Mutations in a nanobody modelled against a Planctomycetota thioredoxin

The nanobody covered a patch near the C-terminal end of a thioredoxin from Planctomycetota, made up of an exposed strand, neighbouring loops and a helix. The strand offered backbone hydrogen bonds and charged side chains, with a hydrophobic surface between it and the helix. All structures and outcomes here came from computational prediction, and binding was never measured.

Target sequence: MSEENKEVKSMFFSSSHTIEHVTTADFQSRVLQSTKPVLVDFYADWCPPCRMLAPVLQEVAREIDHVEIVKVNVDQEPRLASQYRVSAIPTLILFKDGQPVERITGFLPKQELKQLLAQYE

Starting nanobody: QVQLVETGGGLVQAGGSLRLSCAASGSLSSIKSMGWFRQAPGKEREFVATISSSINYAYYADSVKGRFTISRDNGKNMVYLQMHSLKPEDTAIYYCAAIRYLITTDPAEVDYWGQGTQVTVSS

Backbone model:
């Protein structure tokens, strides 16, 4: 009973490579106060290019350790979206030392994203 | 403080080609990408293509992929839009855009606009 339940859960777990949701409540600690650069994916569930970007971000998260990748649902976190002037999705914002240093609105393929993030090693 | 001047618009038959040019001048150090947007009569201004200087990446609207090519000459601060296989629905005013973001498809995120150049595609 519990053994099969654990096995099913472990099939869906990616340990240190899971892209976690960030909310208004934990944005300061998870993003602004991070010692690593943090790439924030501002997205919504209804957004087709956001769905195309999600697997790209998952692949990059598995391959790159020097940048943390997180996501913010703009329908659930409208104050964060407003604060960072997110008016179109997906929007990727790279934070370093608490400051936005890169901004991409729209889809970016894996190779180009890795090339961008390599500049912050 | 950034000025953008488009040239190359005109009248062309369907299936034809045009090349648009945009000359940029002024304080360009903060510009991360340049691109083209268009506005057909009675429509909102829409994304066509952008090109980033830092990662050498060109991004296109689905409606123009395979027909349009954006390119740049960084030494002359020029951006070009080569348009092939033009269709009547490509008829619009085409605007050069300079952007402080690496990539944007949202006209509200464009920092500087040109005056526009008319492209008319007749059947």
């Amino acid at each position: 009973m519990s053994e099969e339940n654990k096995e099913v859960k472990s099939m869906f777990f990616s340990s240190s490579h899971t892209i976690e949701h960030v909310t208004t409540a934990d944005f300061q600690s998870r993003v602004l106060q991070s010692t690593k650069p943090v790439l924030v994916d501002f997205y919504a569930d209804w957004c087709p290019p956001c769905r195309m970007l999600a697997p790209v971000l998952q692949e990059v998260a598995r391959e790159i350790d020097h940048v943390e990748i997180v996501k913010v649902n703009v329908d659930q976190e409208p104050r964060l979206a407003s604060q960072y002037r997110v008016s179109a999705i997906p929007t990727l914002i790279l934070f370093k030392d608490g400051q936005p240093v890169e901004r991409i609105t729209g889809f970016l393929p894996k190779q180009e994203l890795k090339q961008l993030l390599a500049q912050y090693e | 403080q950034v000025q953008l001047v488009e040239t190359g618009g005109g009248l062309v038959q369907a299936g034809g080609s045009l090349r648009l040019s945009c000359a940029a001048s002024g304080s360009l150090s903060s510009i991360k990408s340049m691109g083209w947007f268009r506005q057909a009569p009675g429509k909102e201004r829409e994304f066509v293509a952008t090109i980033s200087s830092s990662i050498n990446y060109a991004y296109y609207a689905d409606s123009v992929k395979g027909r349009f090519t954006i390119s740049r000459d960084n030494g002359k601060n020029m951006v070009y839009l080569q348009m092939h296989s033009l269709k009547p629905e490509d008829t619009a005013i085409y605007y050069c855009a300079a952007i402080r973001y690496l990539i944007t498809t949202d006209p509200a995120e464009v920092d500087y606009w040109g005056q526009g150049t008319q492209v008319t595609v007749s059947s």

Residues were numbered sequentially along each chain, not by an antibody scheme. In the starting model, binder L102 and I103 in CDR3 paired their backbones with target R103 and T105, while CDR2 lay against the helix and the loop before it. Each variant was built on and compared with the reference, the best design up to that point.

The first mutation was T104->I in CDR3, where the threonine only grazed target T105. It was predicted to weaken binding. The variant could not be placed reliably on the target, and so light an original contact did not explain the loss.

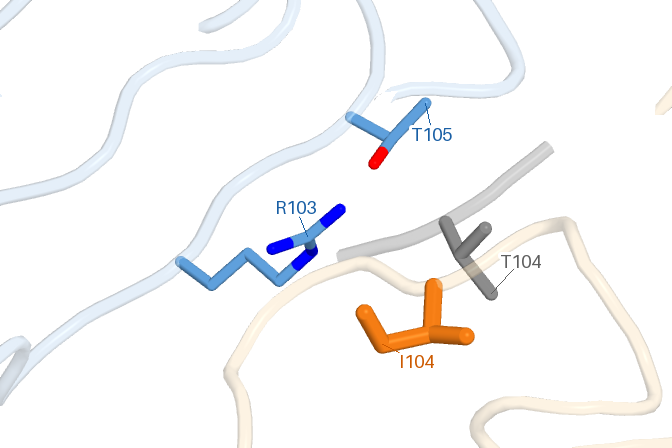
T104->I near target R103 and T105, with the old side chain in gray, the new one in orange and target residues in blue. In every panel, a dashed line is a polar contact in that particular model; the text goes by what most predictions agree on, which may be fewer bonds.

Y101->L replaced a CDR3 tyrosine that rested against target R103. Predicted binding was greatly reduced, and no dependable complex emerged. Leucine probably made a poor partner for arginine, having neither an aromatic face nor a polar group.

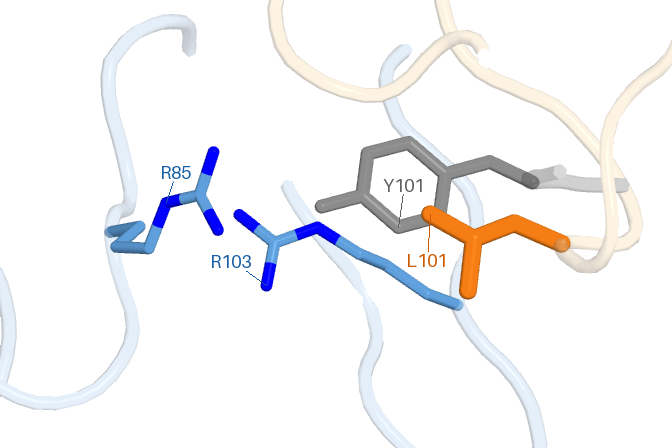
Y101->L with target R85 and R103.

The next variant combined I55->V and Y101->R. Binder I55 in CDR2 sat against target L108, Q115 and L116, and Y101 against target R103. The pair was predicted to impair binding severely, and the binding geometry became uncertain. Valine may have underfilled the hydrophobic patch, or the new arginine may have repelled target R103, but the effects could not be separated.

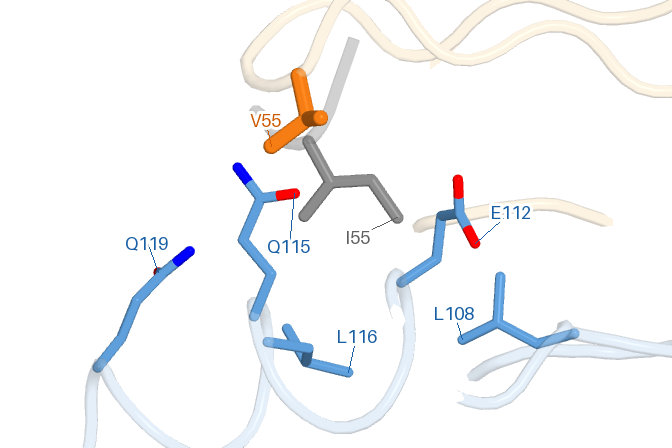
I55->V, overlaid on the reference pose, with target L108, E112, Q115, L116 and Q119.

K32->N changed a CDR1 lysine that formed a salt bridge with target E102 and a hydrogen bond to the backbone of target V101. This was predicted to weaken binding greatly. No trustworthy placement was found, plausibly because the short, neutral asparagine could supply neither the reach nor the charge of lysine.

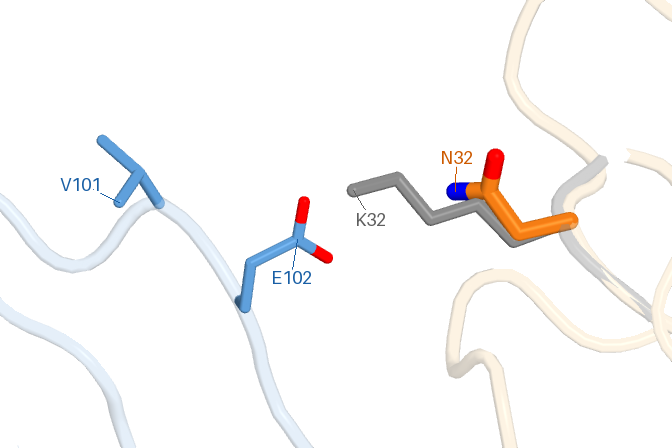
K32->N, overlaid on the reference pose, with target V101 and E102.

Y59->N and Y101->Q were made together. Binder Y59 in CDR2 had only brushed target F107, while Y101 lay against target R103. Predicted binding was improved, and this variant became the reference. N59 had no persistent contact, whereas Q101 stayed against target R103 and hydrogen-bonded to both it and target T105. The backbone of binder S54 gained a hydrogen bond to target Q119, although binder D106 lost its bond to target S87 and binder E109 its salt bridge with target R103. The glutamine amide, both donor and acceptor, seemed well suited to this polar face of the strand, but either mutation could have contributed.

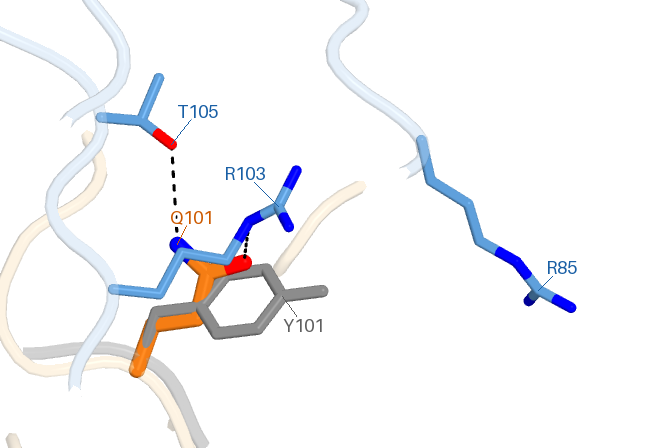
Y101->Q with target R85, R103 and T105.

Q101->W and L102->F replaced that glutamine and the adjacent leucine, which paired with the backbone of target R103 and nestled against target I104 and L116. The variant was predicted to impair binding severely. Both aromatic residues only skimmed the target strand, and their predecessors' hydrogen bonds were gone. Binder I55 also lost target L116, and binder I103 lost target L108. Two bulky neighbours may have kept CDR3 from seating.

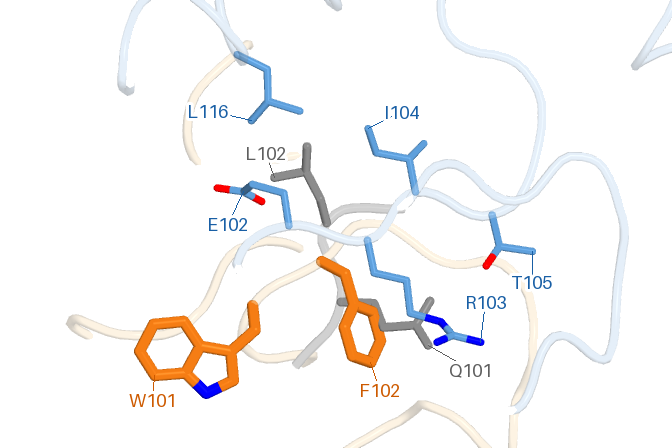
Q101->W and L102->F with target E102, R103, I104, T105 and L116.

Another variant paired S54->G with L102->F. The serine's backbone had bonded to target Q119, and the leucine had met target R103, I104 and L116. Predicted binding was sharply reduced, with no reliable arrangement of the two chains. Glycine may have loosened CDR2, and phenylalanine may have fitted poorly beside the strand.

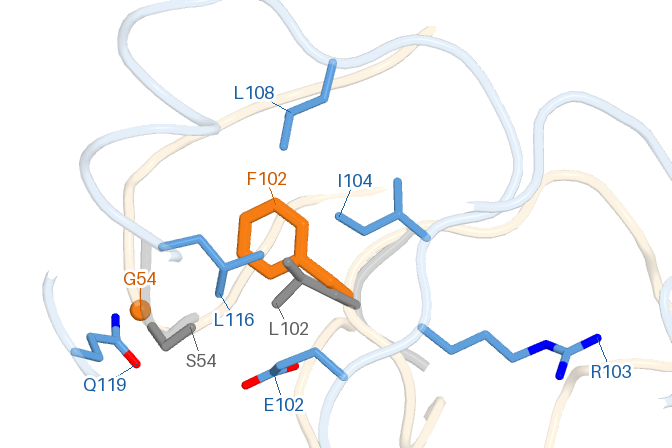
S54->G and L102->F with target E102, R103, I104, L108, L116 and Q119.

I103->V shortened a CDR3 residue that touched target I104 and L108 and paired with the backbone of target T105. It was predicted to strengthen binding and was carried forward. Valine gave up target L108 but kept the other interactions, and binder I55 gained contact with target E112. A smaller side chain that was still beta-branched perhaps preserved the strand shape while letting the loops settle.

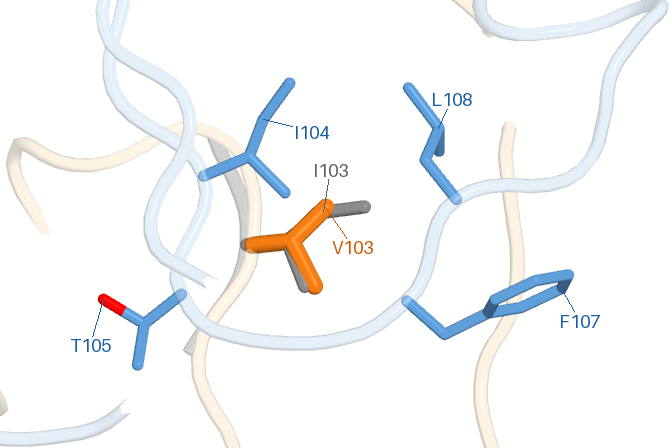
I103->V with target I104, T105, F107 and L108.

L102->M and D106->E came next, both in CDR3. The leucine had paired with target R103 and touched target I104 and L116, while the aspartate by now had no stable partner. Together they were predicted to improve binding greatly, and both entered the reference. M102 kept the backbone bond and the contact with target L116, and E106 reached target A88. Binder S54 added a hydrogen bond to target Q119, while binder I55 left target E112. Methionine's flexibility and glutamate's extra length were both plausible causes, and their shares remained unresolved.

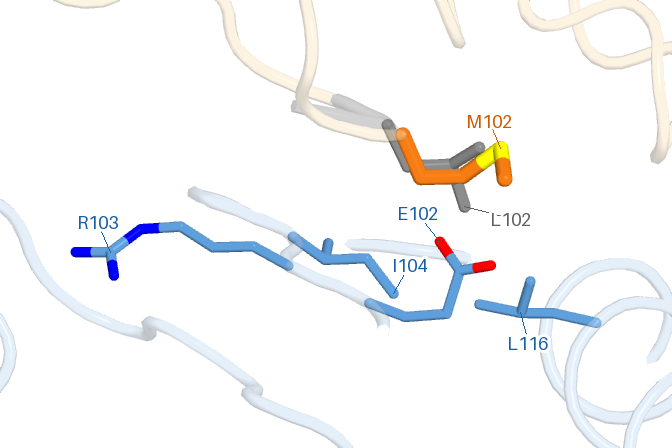
L102->M with target E102, R103, I104 and L116.

N59->Y was then combined with Q101->W. The asparagine had no lasting contact, and the glutamine bonded to target R103 and T105. Predicted binding was reduced. Y59 lay against target G106 and F107, and W101 against target E102 and R103 without the glutamine's hydrogen bonds. Binder Y57 and K32 gained bonds to target F107 and Y120 respectively, but the S54 backbone lost target Q119 and I55 lost target L116. The added contacts apparently did not repay those given up.

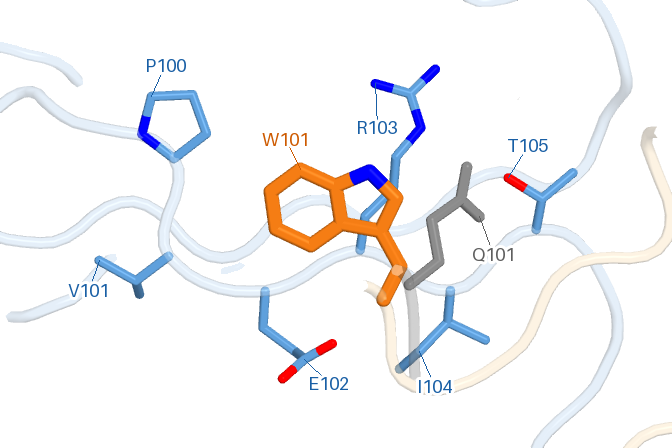
Q101->W in the double mutant, with target P100 through T105.

Q101->W was also made alone, again replacing the amide that bonded to target R103 and T105. It was predicted to weaken binding. Tryptophan leaned on target E102 and R103, binder M102 gained contacts with target E102, and binder E109 regained its salt bridge with target R103. The S54 backbone bond to target Q119 disappeared. This suggested that glutamine's hydrogen bonds were worth more here than a broad aromatic surface.

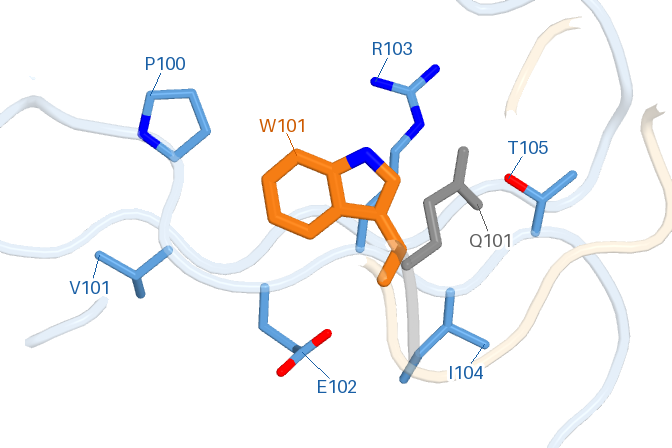
Q101->W alone, with target P100 through T105.

E106->P changed the binder glutamate that touched target A88. Predicted binding was greatly reduced. Proline made no consistent contact, and binder S54 lost its hydrogen bonding to target Q119, although I55 picked up target E112. Proline's constrained backbone may have reshaped CDR3 and shifted the nanobody as a whole.

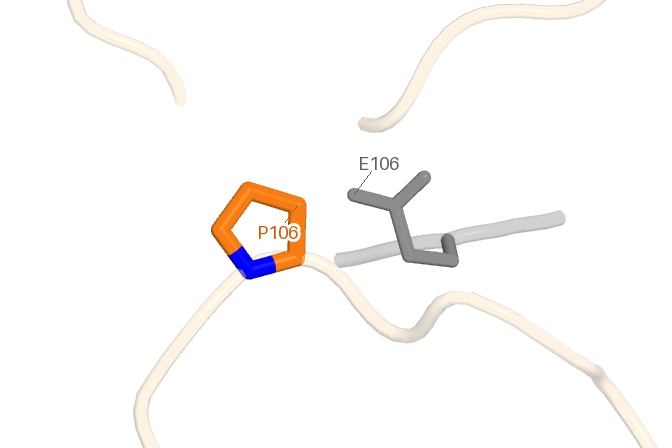
E106->P, with the reference binder overlaid on the new pose and no target residue near enough to draw.

N59->Y and M102->F altered the free asparagine and the methionine that met target R103 and L116. The combination was predicted to impair binding. Y59 touched target F107, and F102 touched target E102 and L116 but lacked the backbone bond to target R103. Binder T105 now paired with the backbone of target T105. Among other changes, binder K32 lost its bond to target V101 and the S54 backbone its bond to target Q119. The pattern suggested a less favorable alignment along the strand.

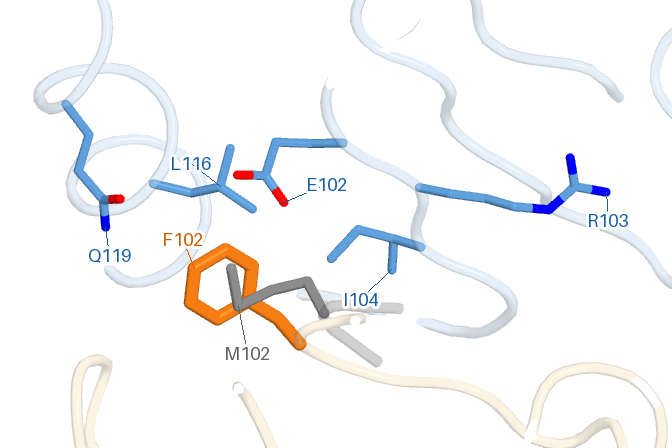
M102->F with target E102, R103, I104, L116 and Q119.

K32->P and E106->N replaced the lysine that engaged target V101 and E102 and the glutamate beside target A88. They were predicted to weaken binding severely, and the model gave no credible docking. Loss of the lysine was a likely contributor, given K32->N, though the second mutation could also have mattered.

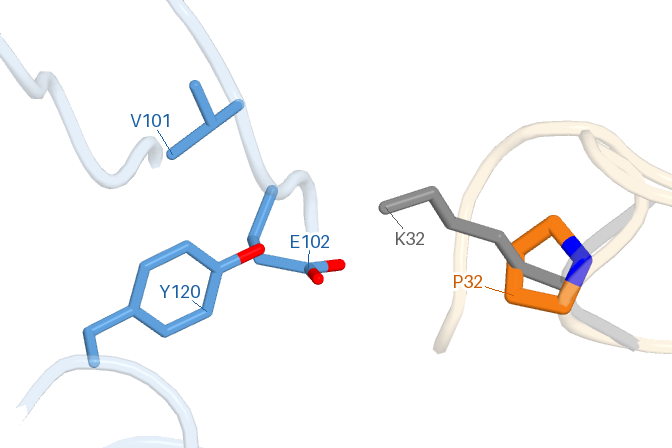
K32->P, overlaid on the reference pose, with target V101, E102 and Y120.

I55->M was paired with T104->G. The isoleucine fitted against target L108, Q115 and L116, and the threonine made only glancing contact with target T105. Predicted binding was much reduced, and the complex was too uncertain to read contacts from. Methionine may have matched the patch less well, or glycine may have made CDR3 too mobile.

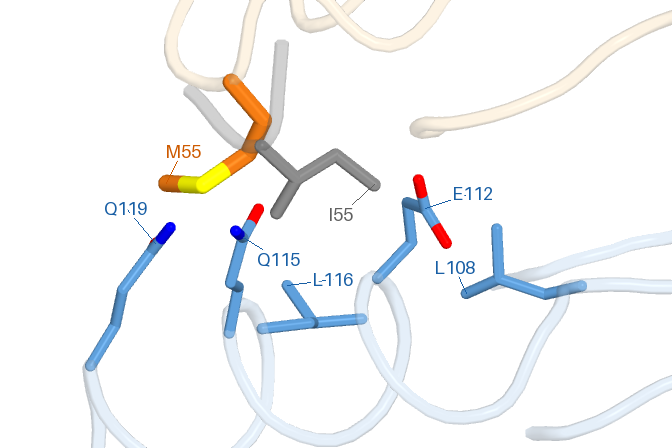
I55->M, overlaid on the reference pose, with target L108, E112, Q115, L116 and Q119.

V103->N changed the valine that lay against target I104 and paired with target T105. This was predicted to impair binding greatly. Asparagine hydrogen-bonded to the backbone of target T105 and F107, but the backbone pairing and hydrophobic contact were lost. Binder E106 also left target A88, and binder E109 left target T105. Side-chain hydrogen bonds seemed a poor substitute for a nonpolar residue that favors a strand.

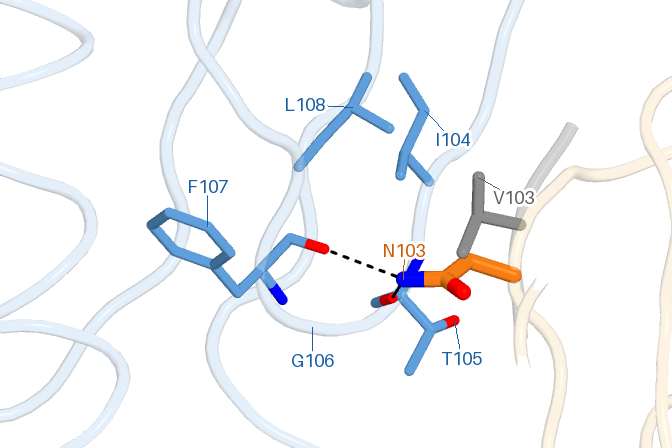
V103->N with target I104, T105, G106, F107 and L108.

M102->F alone replaced the methionine that paired with target R103 and touched target L116. Predicted binding was sharply reduced, a larger drop than when N59->Y accompanied it. Phenylalanine kept both interactions and added target I104 and L108, and binder E109 formed its salt bridge with target R103. However, the S54 backbone lost target Q119, and E109 no longer rested against target T105. The ring may have displaced other parts of the interface, though the contacts did not explain the size of the loss.

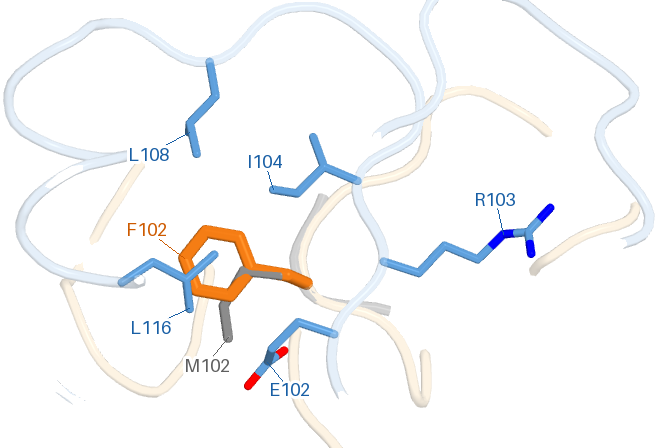
M102->F with target E102, R103, I104, L108 and L116.

N59->Y alone restored the original tyrosine where asparagine had no regular target partner. It was predicted to weaken binding. Tyrosine settled against target F107 and binder Y57 bonded to that residue's backbone, while K32 lost close packing with target E102 and the S54 backbone lost target Q119. Engaging the target loop may have drawn CDR2 from its position on the helix, which suggested that Y59->N had contributed to the earlier gain.

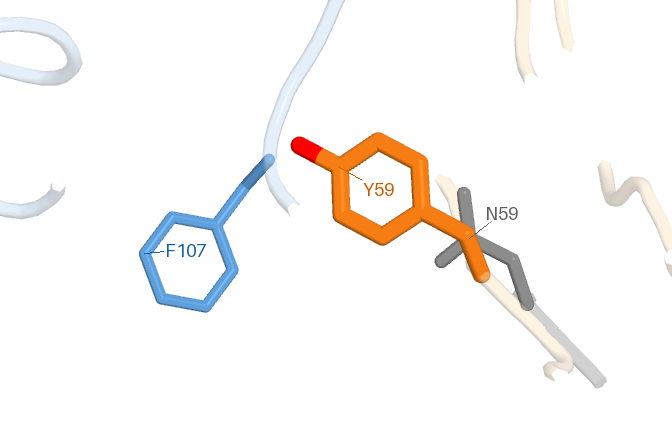
N59->Y with target F107.

The best design was the reference carrying Y59->N, Y101->Q, L102->M, I103->V and D106->E. Its predicted binding was greatly improved over the start, and its interface was modelled with confidence.

Final nanobody: QVQLVETGGGLVQAGGSLRLSCAASGSLSSIKSMGWFRQAPGKEREFVATISSSINYANYADSVKGRFTISRDNGKNMVYLQMHSLKPEDTAIYYCAAIRQMVTTEPAEVDYWGQGTQVTVSS

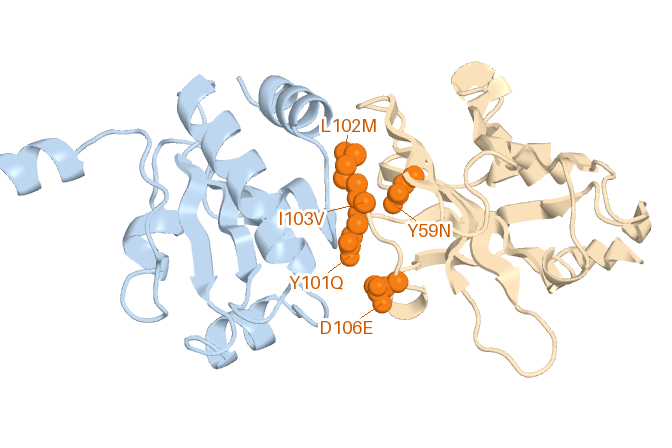
The final complex, with the target in pale blue, the binder in pale orange and side chains that differ from the start as orange spheres.

Overall, the predictions favored a CDR3 that paired its backbone with target R103 and T105 through binder positions 102 and 103. They preferred flexible methionine to phenylalanine at 102, against target L116, and a small, branched, nonpolar valine at 103, against target I104. Beside these they favored a hydrogen-bonding glutamine at 101, with binder E106 reaching target A88 and binder E109 bonding to target T105.

Outside CDR3, the favored binder kept a long, positive K32 at target E102, hydrophobic I55 against target L108 and L116, Y57 against target L108, P109 and E112, and the smaller asparagine at 59. Its S54 bonded to target Q119, a link that many poorer variants lost in whole or part, although positions 54 and 55 were never mutated alone and 57 was never varied. The predictions argued against removing the binder's lysine at 32, and against tyrosine at 59, leucine or tryptophan at 101, phenylalanine at 102, asparagine at 103, isoleucine at 104 and proline at 106. They favored holding strand and helix together over adding local contacts with larger rings.